# Shaping a minibinder for a cobalt-precorrin methyltransferase

The starting design is a 69-residue minibinder whose second and third helices rest on the strands and neighboring helices of its target, cobalt-precorrin-6Y C(15)-methyltransferase from Methanospirillum. All structures and outcomes here are computed, not measured.

Target: MNIDTPTKPPSGGPTKDEILAISLFKLNLSPCDIFADLGCGTGRISREVAPLVKQVLAVDKRAEACKWTEKEAHASGISNMSVFNDDNRTFLSTIDHLDSAFVGGSQGLEEVIDALAKLKVRSLVINAVMLETANTAVSYLKKHGMFREIIMAQISRSYSIGSGIMFKPIDPVFIICGGF

Starting design: SVEAIARAAVAEAERILRETGSVFRATDYIQEVARRLIATSTTVSPEEIKKVLLRRYFRYVRNRPDPGR

Modelled complex:
């Protein structure tokens, strides 16, 4: 088996359908956008965004996430994605243009927001599950005059029990929207 | 020099992209050049090597005609 081709998805799992839908709507993408998926994980956001923009820059510090993202993009016929095995802040310091971004993690979030502000990103969405992460996101976006809104998404999904239907809540997600 | 190597590398990535249509292959080439320069340079930081390569490459990618997606 080729050790450069992953056989299982990276940990963390893909973004849930409902959270993805809200995040994509709030990103308000343009066909001319250069878009960054910062902490791309399985690459689900990257693959959903690719047909909507000029270019996707998918970034993850984990080599297995990058390889999985490349594999899934090839399988989906996506041709406008570049994948980078790098730290988000370090990667952002090496580019001079970015229109939109998604941030799916909390590591180094302060520095990532500072870098996105320096790049004057038009639109960004941050998904966070921890209140402390959401607070950091809001605080740093406000510091740069980039804060637009925060949404707390609470989704319940049905499941069968006997012949009936009950609902199981999924963990709430904060969706933090910003940009210039 | 790193600048001369970067110009040559971007030109080669442009050829790869024109001939294959593959941003993945072109980007992989640029990243391979970056890795080699980082491993062999004693005077230029890894961050500066990445900047010289990636900014040139992304300007080309950003400005290229769409391949009919």
């Amino acid at each position: 088996m080729n050790i450069d081709t992953p056989t299982k998805p990276p940990s963390g799992g893909p973004t849930k359908d409902e959270i993805l839908a809200i995040s994509l709507f709030k990103l308000n993408l343009s066909p001319c956008d250069i878009f960054a998926d910062l902490g791309c994980g399985t690459g689900r956001i990257s693959r959903e965004v690719a047909p909507l923009v000029k270019q996707v820059l998918a970034v993850d510090k984990r080599a297995e996430a990058c390889k999985w993202t490349e594999k899934e993009a090839h399988a989906s016929g996506i041709s406008n994605m570049s994948v980078f095995n790098d730290d988000n802040r370090t990667f952002l310091s090496t580019i001079d243009h970015l229109d939109s971004a998604f941030v799916g993690g909390s590591q180094g979030l302060e520095e990532v927001i500072d870098a996105l502000a320096k790049l004057k990103v038009r639109s960004l969405v941050i998904n966070a599950v921890m209140l402390e992460t959401a607070n950091t996101a809001v605080s740093y976006l406000k510091k740069h005059g980039m804060f637009r809104e925060i949404i707390m998404a609470q989704i319940s999904r049905s499941y069968s029990i006997g012949s009936g239907i009950m609902f199981k809540p999924i963990d709430p997600v904060f969706i933090i929207c910003g940009g210039f | 020099s790193v600048e001369a190597i970067a110009r040559a590398a971007v030109a080669e990535a442009e050829r790869i992209l024109r001939e294959t249509g593959s941003v993945f292959r072109a980007t992989d080439y640029i990243q391979e050049v970056a890795r080699r320069l980082i491993a062999t340079s004693t005077t230029v930081s890894p961050e500066e090597i990445k900047k010289v390569l990636l900014r040139r490459y992304f300007r080309y990618v950003r400005n290229r005609p769409d391949p009919g997606r």

Helix 2 lies along target S79–F84 and reaches E70, A73 and H74. Helix 3 covers target L57, F84, F91 and I95, with salt bridges to D86 and D96. Each round modifies the incumbent, the best design so far.

## Round 1

Problem: Binder Q31 hydrogen-bonds to the target's V83 backbone and rests against F84, while binder K51 touches target T94. What does Q31→F + K51→R do?

Solution: Predicted binding is far weaker, and the start remains the incumbent. No reliable pose emerges. Phenylalanine cannot supply glutamine's hydrogen bond, a plausible but unisolated cause.

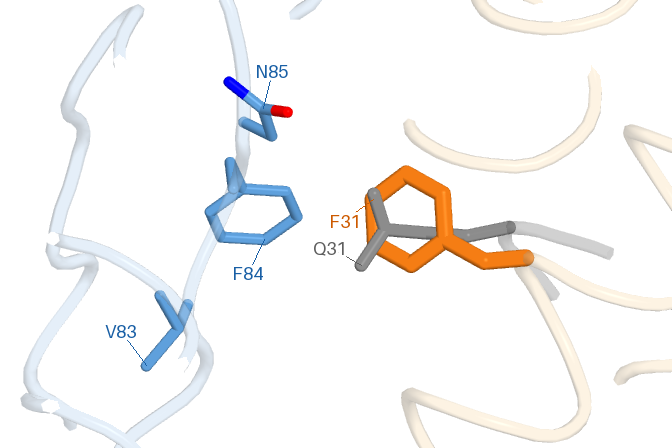
Q31→F near target V83, F84 and N85, with the old side chain gray, the new one orange and target residues blue. Throughout, dashed lines are the polar contacts of just the one model drawn; the text follows the consensus of the predictions, so the two can differ.

## Round 2

Problem: Binder V23, in helix 2, lies against target S79 and S82. How does V23→N fare?

Solution: It is predicted to be helpful and is kept. Asparagine hydrogen-bonds to target Q55, touches N80 and forms a backbone-to-backbone bond with S79. Its amide probably suits this polar edge.

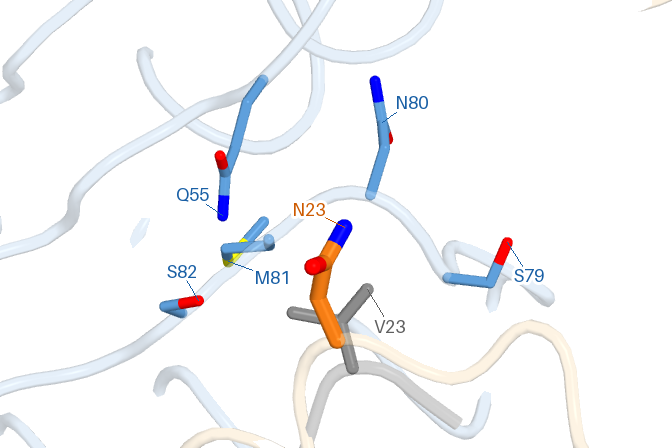
V23→N beside target Q55 and S79–S82.

## Round 3

Problem: Binder N23 holds those bonds, and binder L54, in helix 3, contacts target F84. What follows from N23→L + L54→Y?

Solution: The pair outperforms the incumbent in silico and replaces it. L23 gives up the hydrogen bonds and lies against target N80 and M81, while Y54 spans target F84 and T94. Broader packing may outweigh the lost bonds, though neither replacement can be credited alone.

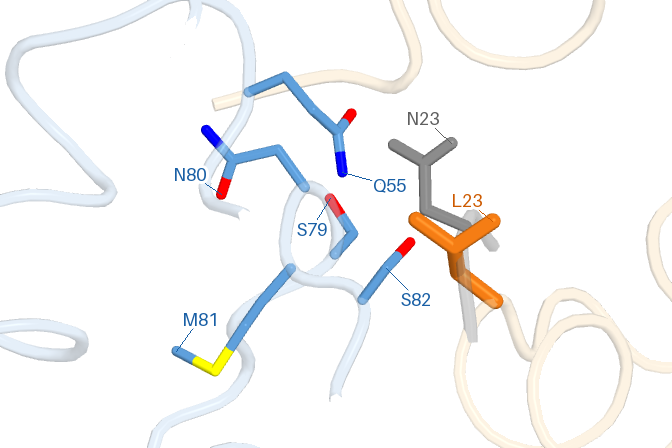
N23→L beside target Q55 and S79–S82.

## Round 4

Problem: Binder V61, late in helix 3, touches target Q55. What happens with the longer side chain of V61→L?

Solution: The replacement is computed to be favorable and carries forward. Leucine only grazes target K54, Q55, L57 and S82, but binder Y57 now meets target F84. The benefit may come from a small adjustment of the helix.

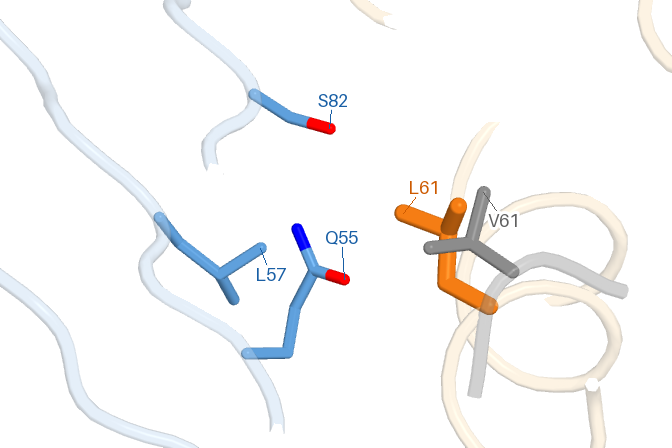
V61→L with target Q55, L57 and S82.

## Round 5

Problem: Binder L53 and N63, both in helix 3, have no lasting contact with the target. Does L53→F + N63→D matter?

Solution: It is predicted to be harmful and is dropped. Neither new residue engages the target, while binder R62 leaves target I34 and binder R64 loses a bond to the target's S79 backbone. The effect seems indirect.

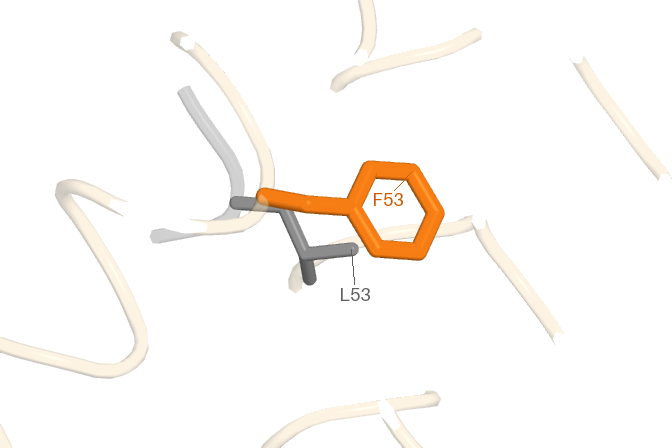
L53→F, with no target residue close enough to draw.

## Round 6

Problem: Binder Y57 meets target F84, and binder F58 sits on target L57 and I95. How does Y57→F + F58→N compare?

Solution: Predicted binding is stronger, making this the incumbent. Both positions keep their partners, and binder R55 gains a backbone-to-backbone bond with target T94. Less bulk may let helix 3 settle, but the two replacements cannot be separated.

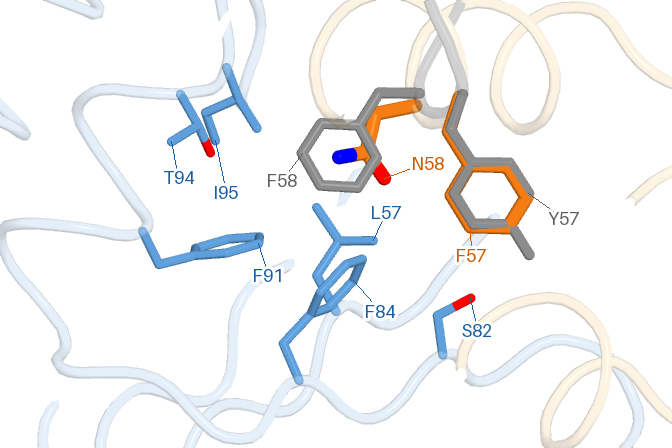
F58→N + Y57→F amid target L57, F84, F91 and I95.

## Round 7

Problem: Binder K51 brushes target S93 and T94, and binder R59 forms a salt bridge with target D96. What comes of K51→R + R59→K?

Solution: The exchange is predicted to be harmless, without displacing the incumbent. R51 touches target T94 and K59 loses the bridge, which therefore seems dispensable. Tolerance of R51 also points toward Q31→F as the trouble in round 1.

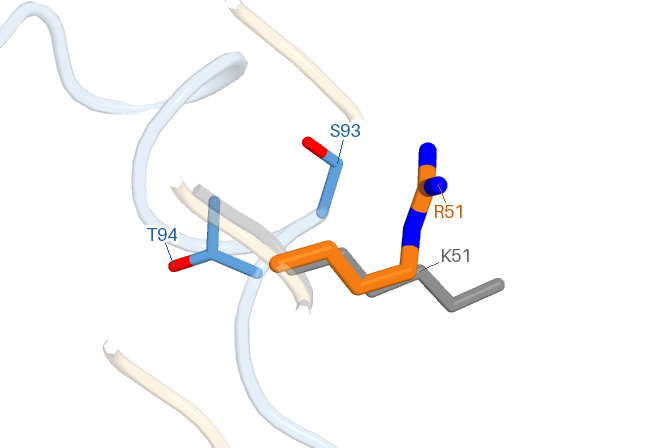
K51→R next to target S93 and T94.

## Round 8

Problem: Binder F24 nestles among target E70, A73, H74, M81 and V83, while binder R59 pairs with target D96. What is the effect of F24→V + R59→M?

Solution: The pair is predicted to be severely damaging and is discarded. V24 reaches only target E70, and M59 scarcely meets D96. Since round 7 tolerates losing that bridge, the vacated space at position 24 is the likelier cause.

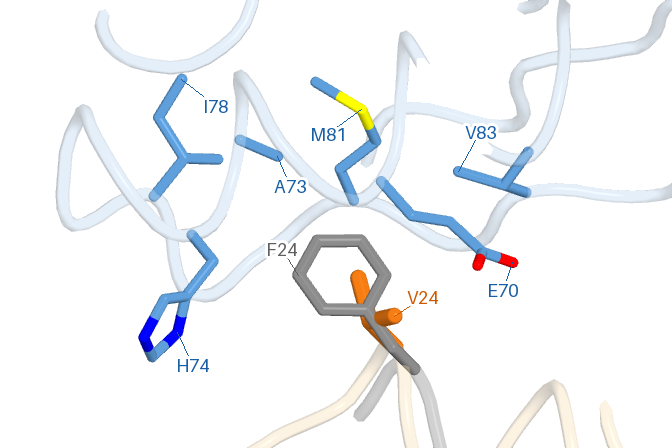
F24→V facing target E70, A73, H74, M81 and V83.

## Round 9

Problem: Binder Y54 covers target F84 and T94, and binder R64, in the tail, hydrogen-bonds to target K54 and S79. Where does Y54→S + R64→G lead?

Solution: It underperforms greatly in silico, so the incumbent stands. No dependable pose is found. Serine cannot cover what a ring does, and glycine may loosen the tail; either could be responsible.

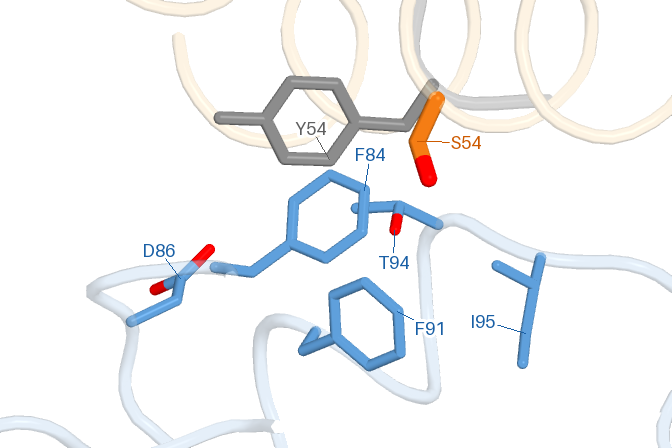
Y54→S laid onto the earlier pose, near target F84, F91 and T94.

## Round 10

Problem: Binder S22, in the loop before helix 2, has no steady partner, and binder N58 contacts target L57 and I95. What does S22→D + N58→V bring?

Solution: It is predicted to be advantageous and is adopted. D22 skims target H74, and V58 keeps the same neighbors. Valine plausibly matches that hydrophobic patch better than an amide, although aspartate may contribute.

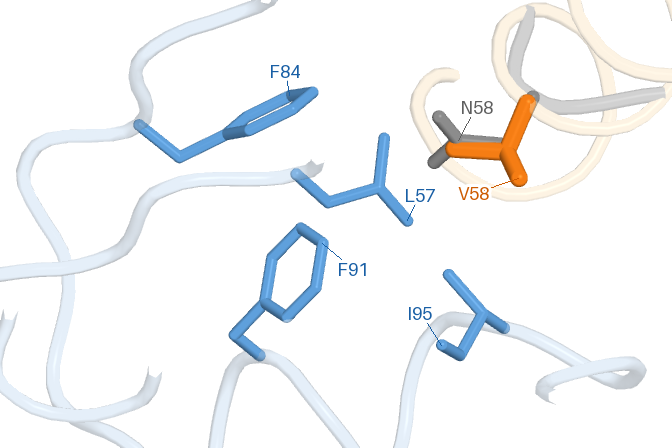
N58→V with target L57, F84, F91 and I95.

## Round 11

Problem: Binder R69, the C-terminal residue, touches target N80. How does R69→L perform?

Solution: Predicted binding is about the same, and arginine stays. Leucine contacts target V53 instead, suggesting that the chain end can trade one peripheral partner for another.

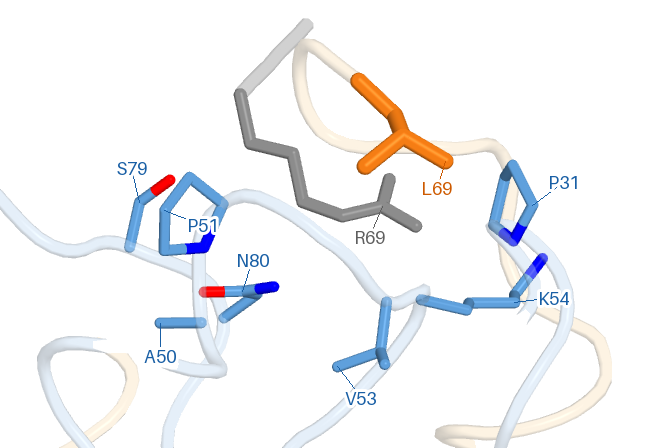
R69→L near target V53, K54 and N80.

## Round 12

Problem: Binder F24 still occupies its site between the target's helix and strand. What about F24→L?

Solution: It is predicted to be tolerated, though not adopted. Leucine retains target E70, H74 and V83 but loses A73 and M81. Reaching further than valine, it apparently fills enough space without a ring.

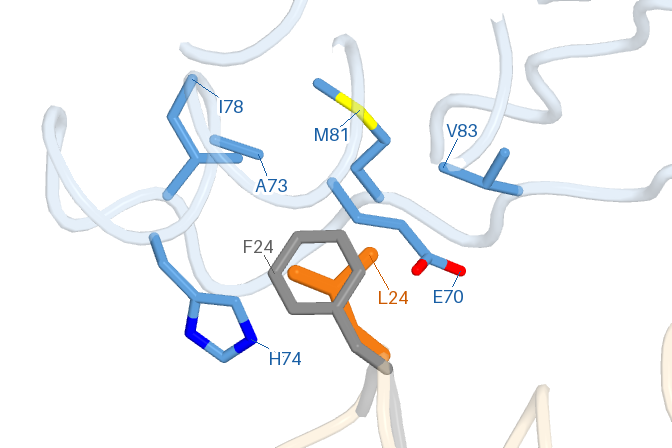
F24→L facing target E70, A73, H74, M81 and V83.

## Round 13

Problem: Binder R25, in helix 2, makes no persistent target contact. What does R25→I change?

Solution: The replacement is computed to be neutral, leaving the incumbent in place. Isoleucine finds no partner either, so this side chain probably matters little to the interface.

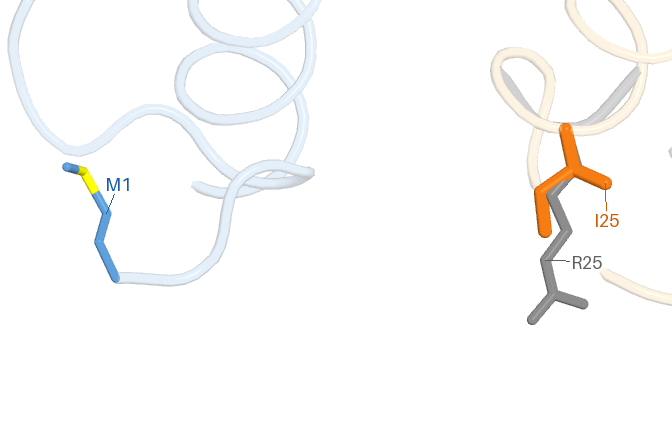
R25→I with target M1.

## Round 14

Problem: Binder R55 forms a salt bridge with target D96 and a backbone bond with T94. What results from R55→A?

Solution: It is predicted to be harmless but is not retained. The bridge disappears while the backbone bond survives. Exposed charge pairs often contribute little because water competes for them, which may apply here.

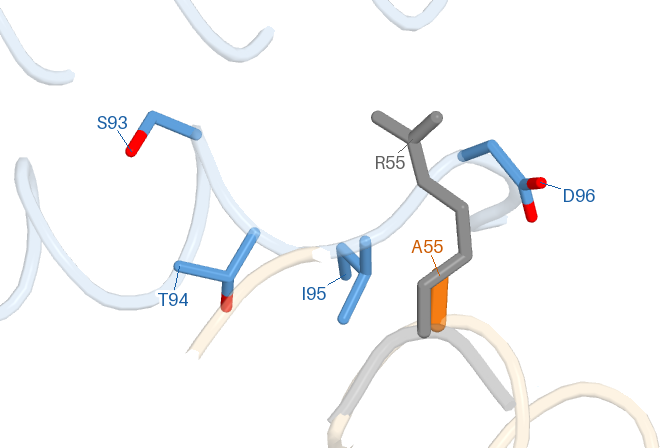
R55→A alongside target S93–D96.

## Round 15

Problem: Binder K51 leans on target T94. How does the uncharged K51→I compare?

Solution: It matches the incumbent in silico, and lysine remains. Isoleucine touches the same threonine, so this contact seems to need no charge.

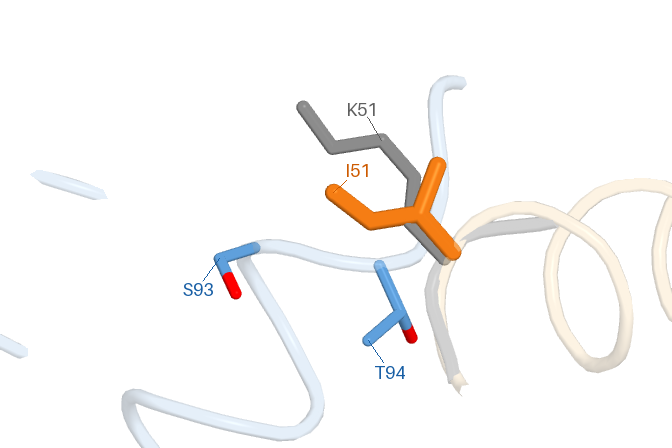
K51→I next to target S93 and T94.

## Round 16

Problem: Binder L23 rests on target N80 and M81, and binder R64 bonds through its backbone to target K54. What does L23→E + R64→Y yield?

Solution: The pair is computed to be unfavorable and is set aside. E23 adds hydrogen bonds to target Q55 and S82, and Y64 keeps the backbone bond, but binder F57 leaves target F84. Partly burying a charge may cost more than the new bonds repay, though tyrosine could share the blame.

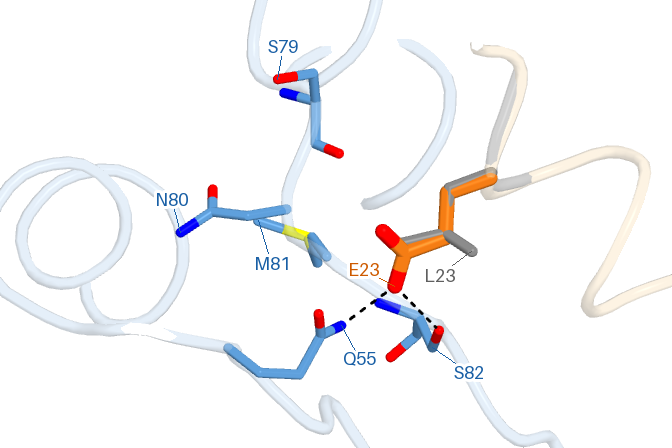
L23→E beside target Q55 and S79–S82.

## Round 17

Problem: Binder D28, in helix 2, sits near the similarly charged target E70. What happens with D28→G?

Solution: Predicted binding is essentially unchanged, and aspartate stays. Glycine has no stable target contact. Either the repulsion is mild, or glycine's poor helix propensity offsets its removal.

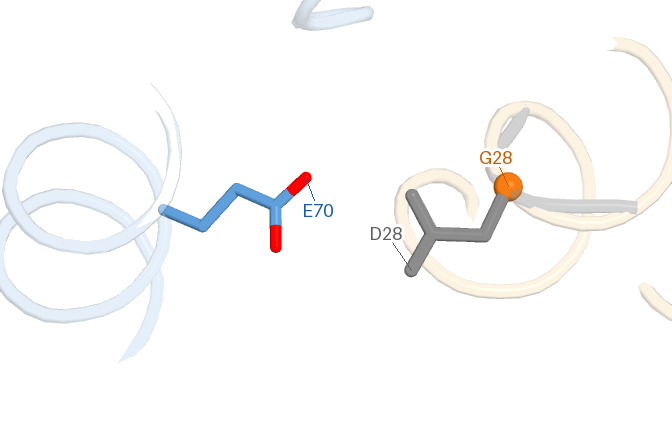
D28→G opposite target E70.

## What the target wants

The best design comes from round 10 and far outperforms the start in silico, with a confidently modelled interface. Overall it carries S22→D + V23→L + L54→Y + Y57→F + F58→V + V61→L.

Final design: SVEAIARAAVAEAERILRETGDLFRATDYIQEVARRLIATSTTVSPEEIKKVLYRRFVRYLRNRPDPGR

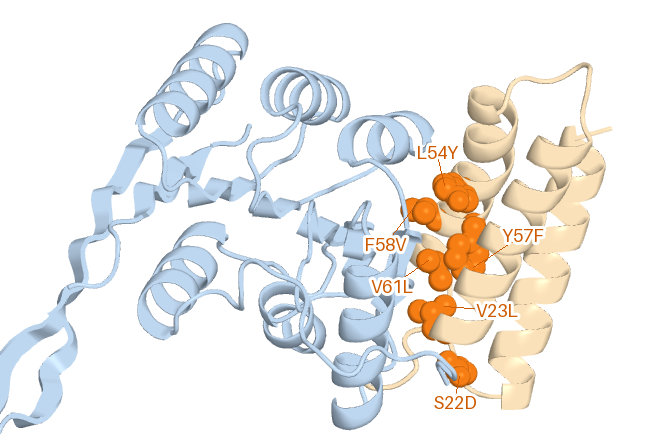
The final complex, target pale blue and binder pale orange, with side chains that differ from the start as orange spheres.

The predictions favor hydrophobic coverage around target F84, L57 and I95, supplied by binder Y54, F57 and a compact V58, with L61 at the edge. Binder position 24 suits phenylalanine or leucine, and position 23 an uncharged residue such as leucine or asparagine. Binder T27 and Q31 provide hydrogen bonds along the target's S82–N85 strand.

Binder positions 25, 28, 51, 55 and 69 appear permissive, and either salt bridge to target D96 seems individually expendable. The predictions discourage small side chains at binder 24 or 54, phenylalanine at 31, glutamate at 23, glycine or tyrosine at 64, and L53→F + N63→D, although all of these warnings come from paired replacements.